Engineer: This site on a Polyporales acylphosphatase mixes nonpolar helix surface with flexible, charged side chains. How does a minibinder cover the one while accommodating the other?

The target is: MSYRAFKFIVSGRVQDVNYRAFAKGIAHDAGVVGWIANDTTGQVVGEAQGSEGALDRFKKALHTGPKHARVKGVDLSNERILYGLEYDVFEVRRVRSD

The starting binder is: GYEADPRSPNILEAEVDDDGRLRITYRDSNGNVQVIELQVTDDSVSVLYSSSSLPPVVYMYKDDDGDIQILVFVGDDVLAVVLEKR

Analyst: It lays a sheet across the target's helices and a neighbouring loop. All structures and effects on binding here are computed, not measured. Each trial alters the best design so far, the template.

Engineer: How's binding affected by Y61W?

Analyst: Very negatively, by prediction. The binder's Y61, on strand 6, rests against the target's A21 and F22. With tryptophan, no reliable complex emerges, perhaps because the double ring is too bulky.

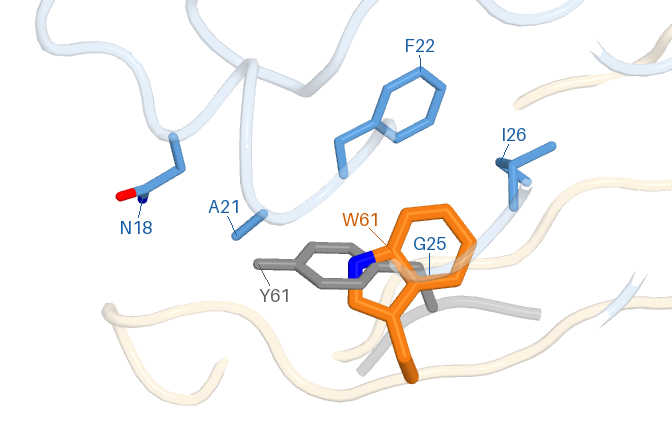
Y61W near target A21 and F22, with the old side chain gray, the new one orange and target residues blue. In every panel, a dashed line is a polar contact in that particular model; the text counts only contacts that most of the models share.

Engineer: Does F73E make it bind better?

Analyst: No, predicted binding is far worse. F73, on strand 7, lies against the target's R57 and K60. Glutamate could pair with their charges, yet its placement is uncertain, suggesting that covering their hydrocarbon stems matters more.

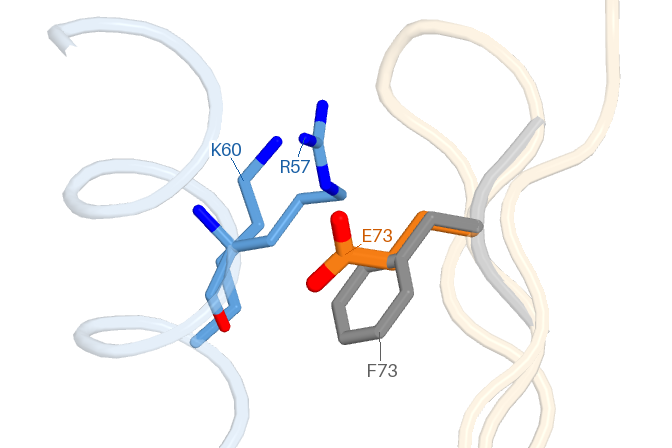
F73E overlaid on the template's pose, with target R57 and K60.

Engineer: Is the variant with Y59H and F73Y a weaker or stronger partner?

Analyst: Much weaker, the prediction says. Y59, on strand 6, touches the target's I26, D29, A30 and R57, and hydrogen-bonds to that arginine. Histidine shortens its reach while F73Y adds a hydroxyl. Either could explain why no convincing fit remains.

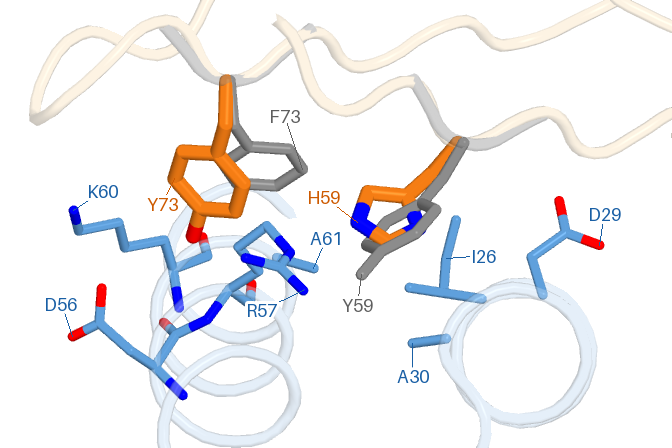
Y59H and F73Y overlaid on the template's pose, near target I26, D29, R57 and K60.

Engineer: What does D67N do to binding?

Analyst: It is predicted to lower it sharply. The binder's D67, on strand 7, forms a salt bridge with the target's K67. Asparagine is similar in size but neutral, so the missing charge probably explains the unsettled complex.

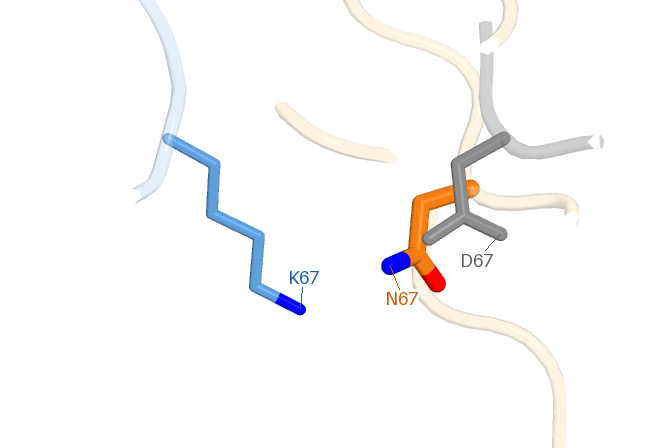
D67N beside target K67.

Engineer: Does combining D67N with F73V improve binding?

Analyst: No, computed binding is far worse, with no dependable arrangement. Valine offers the target's R57 and K60 less surface than phenylalanine, but D67N already does badly alone, so valine's share is unknown.

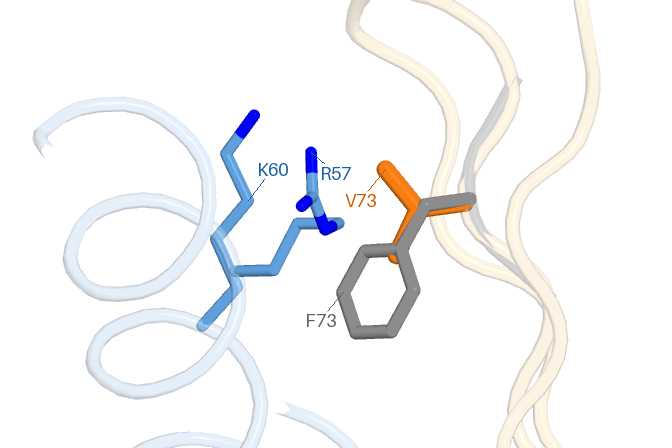
F73V overlaid on the template's pose, with target R57 and K60.

Engineer: Do Y59D and L71Y make a weaker or stronger partner?

Analyst: Much weaker, as modelled, and the docking is unclear. Aspartate replaces a broad ring with a negative charge near the target's D29. Tyrosine may crowd the spot where L71, on strand 7, meets the target's A61 and T64. The trial cannot separate these effects.

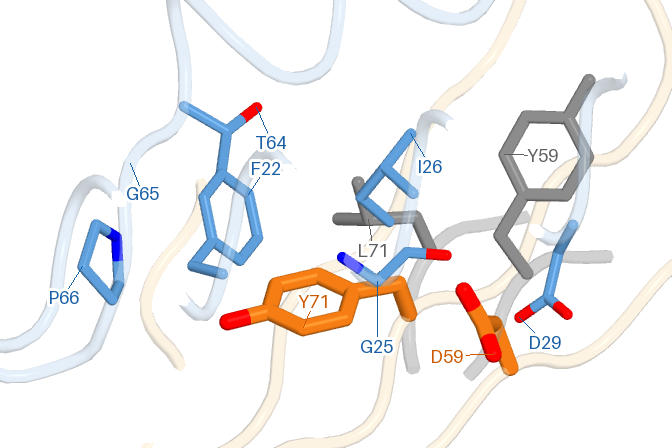
Y59D and L71Y near target F22, I26, D29 and T64.

Engineer: How's binding affected by L12K?

Analyst: Positively, by prediction, so L12K enters the template. Neither leucine nor lysine at this strand 2 position makes lasting contact with the target, so the contacts don't explain the gain.

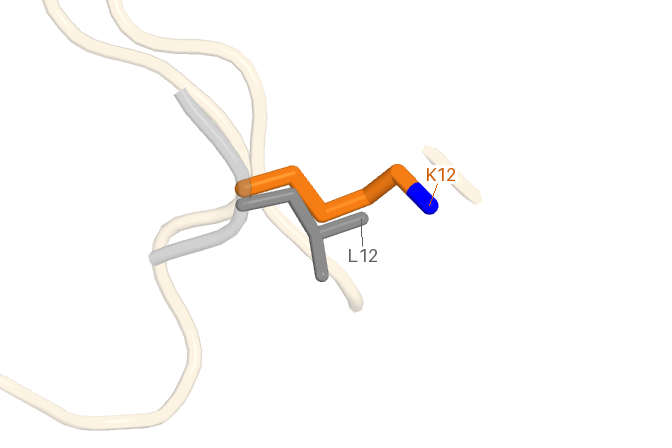
L12K, with no target residue close enough to draw.

Engineer: Does L71F help it bind?

Analyst: No, expected binding falls steeply. Leucine sits against the target's A61 and T64, whereas the phenylalanine variant has no trustworthy placement. The rigid ring may fit poorly in this template.

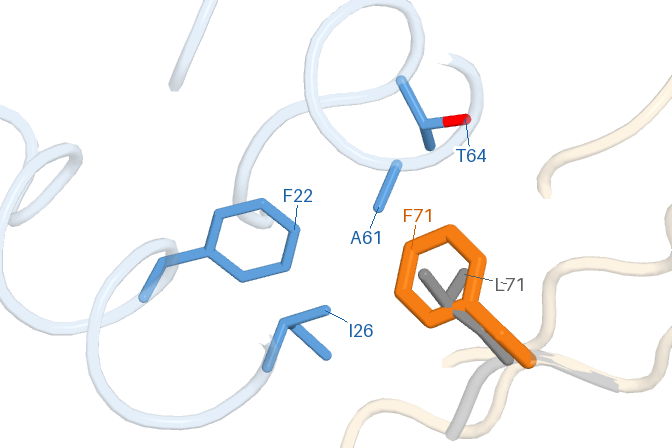
L71F among target F22, I26, A61 and T64.

Engineer: Is the Y61F variant weaker or stronger?

Analyst: Stronger, it appears from the prediction, and the substitution is kept. The ring still meets the target's A21 and F22. The binder's Q69 gains a hydrogen bond to the target's G65 backbone, and its L71 now reaches F22. Dropping the hydroxyl may let the sheet settle closer.

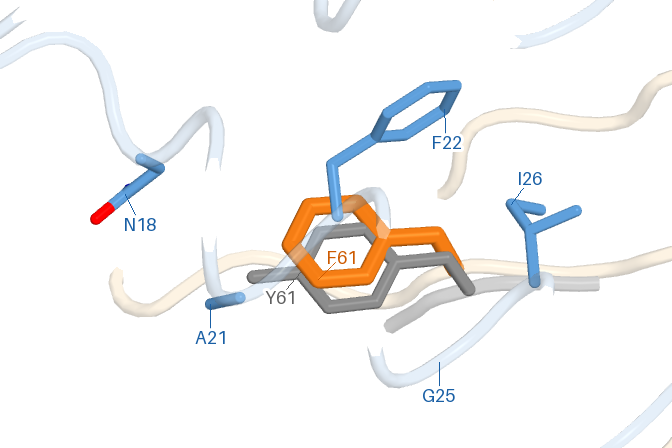
Y61F near target A21, F22 and G25.

Engineer: How do M60R and G75Y affect binding?

Analyst: Favorably, as computed, and both carry forward. Binder position 60, on strand 6, keeps its backbone hydrogen bond to the target's D29. Loop position 75 only grazes the target's K60, before and after. Arginine might complement D29's charge, but the contacts single out neither substitution.

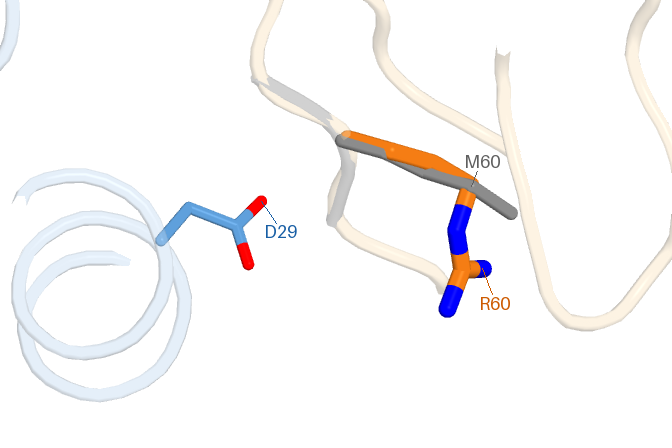
M60R beside target D29.

Engineer: Does F61W make it bind better?

Analyst: No, predicted binding is far worse. Tryptophan still touches the target's A21 and F22, but the binder's R60 loses its backbone hydrogen bond to D29. The larger ring plausibly displaces the strand, which fits the Y61W result.

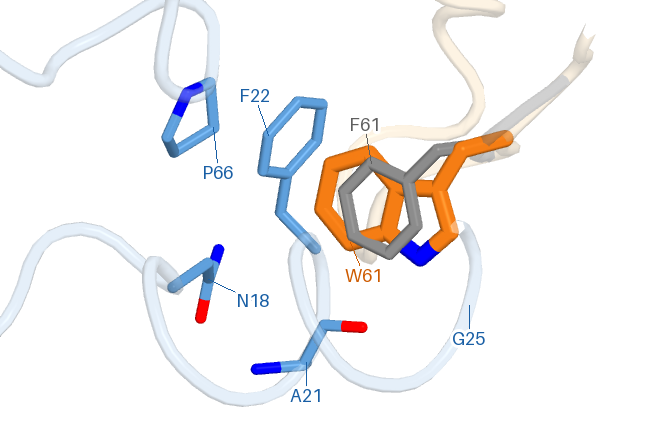
F61W near target A21, F22 and P66.

Engineer: Is the V57D variant a weaker or stronger partner?

Analyst: Far weaker, in the model. The binder's V57, on strand 6, leans on the target's R57. Aspartate offers an opposite charge but yields no clear binding mode. Nonpolar contact may matter more, and aspartate also suits strands less well.

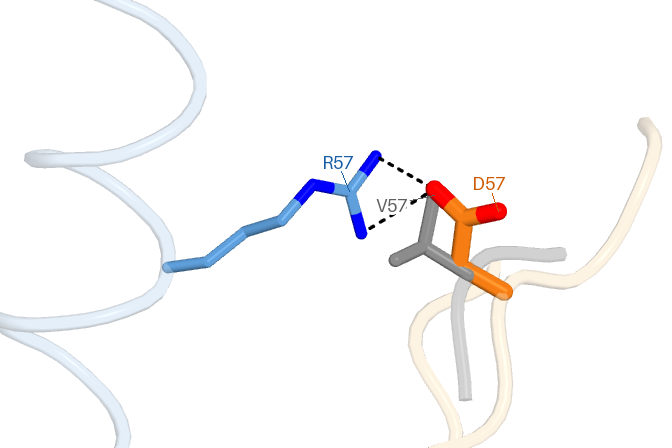
V57D beside target R57.

Engineer: What happens to binding with L71F and V78F together?

Analyst: It is predicted to rise, and both join the template. L71 touches the target's F22 and A61, while F71 also reaches I26 and T64. On strand 8, F78 keeps valine's contact with the target's K60. Since L71F alone does badly in an earlier template, its fit seems to depend on V78F, the intervening substitutions, or both.

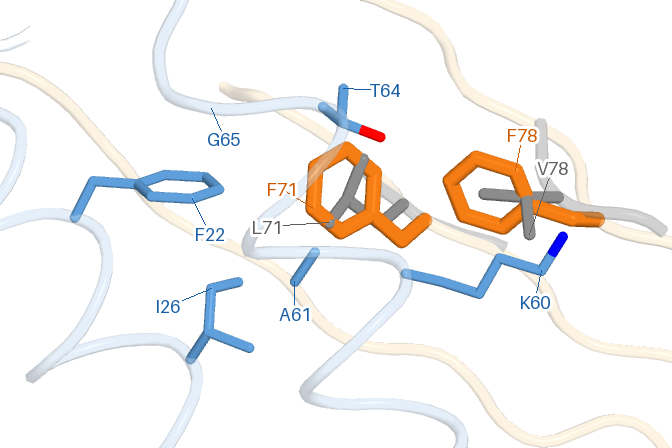
L71F and V78F with target F22, I26, K60, A61 and T64.

Engineer: Does F73Y alone improve binding?

Analyst: No, modelled binding drops greatly. Phenylalanine covers the target's R57 and K60, and merely adding a hydroxyl leaves the complex in doubt. That group may lack room or a hydrogen-bond partner.

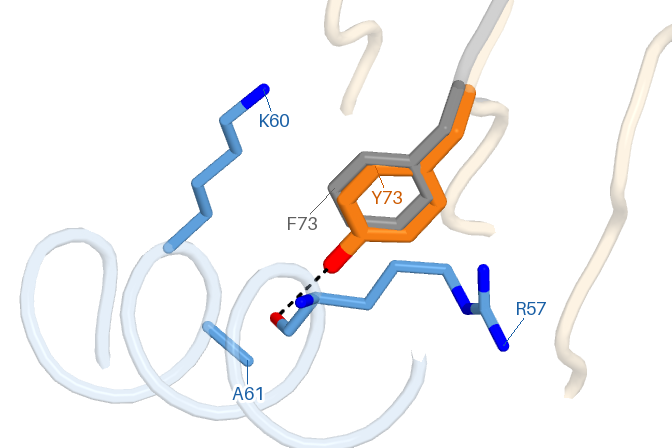
F73Y near target R57, K60 and A61.

Engineer: Is the variant with R60I and F71V weaker or stronger?

Analyst: Much weaker, by prediction, with no reliable docking. Valine probably cannot span the target's F22, I26, A61 and T64 as phenylalanine does. Isoleucine could keep a backbone bond to the target's D29 but removes a nearby positive charge. Either may contribute.

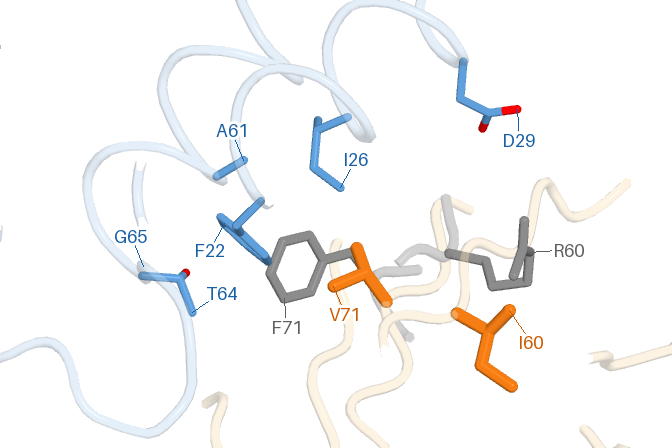
F71V and R60I near target F22, I26, D29 and T64.

Engineer: How's binding affected by Y59M with V82E?

Analyst: Very negatively, as computed. Methionine still touches the target's I26, D29, A30 and R57 but loses the hydrogen bond to R57. On strand 8, V82 only brushes the target's K67, whereas E82 lies against it and forms a salt bridge. Losing tyrosine may outweigh that bridge, though neither substitution is tested alone.

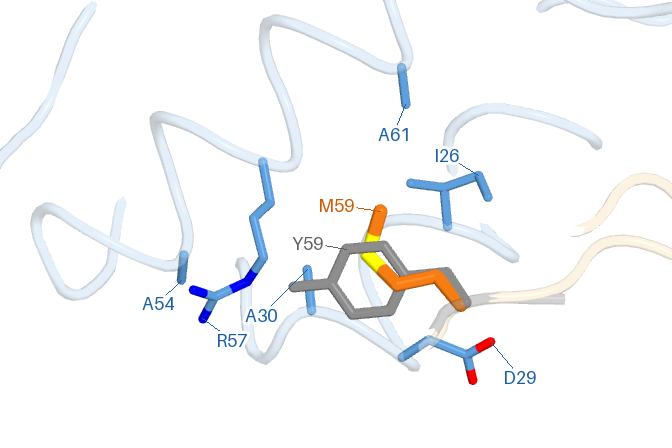
Y59M among target I26, D29, A30 and R57.

Engineer: Which design comes out best overall?

Analyst: The one carrying L12K, M60R, Y61F, L71F, G75Y and V78F. It is predicted to bind far better than the start, with a confidently modelled interface.

Its sequence is: GYEADPRSPNIKEAEVDDDGRLRITYRDSNGNVQVIELQVTDDSVSVLYSSSSLPPVVYRFKDDDGDIQIFVFVYDDFLAVVLEKR

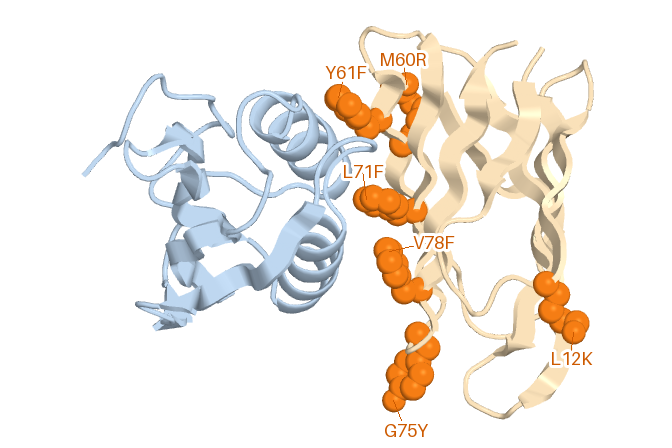
The final complex, with the target pale blue, the binder pale orange and side chains that differ from the start as orange spheres.

Engineer: So what does this target want from a binder?

Analyst: The predictions favor an aromatic sheet face over the helices. That means tyrosine at binder position 59 to pack and hydrogen-bond, phenylalanine at 61 against the target's A21 and F22, and phenylalanine at 71, at least alongside F78 and the other retained substitutions. The binder's V57, F73 and F78 supply nonpolar cover for the target's R57 and K60.

Polar contacts complete the favored interface. The binder's D67 and E84 form salt bridges with the target's K67, its Q69 hydrogen-bonds to that loop's backbone, and its R60 makes a backbone hydrogen bond to the target's D29.

The predictions disfavor tryptophan at binder position 61, an added hydroxyl at 73, loss of the charge at 67, and acids at 57 or 73, however inviting the nearby positive charges look.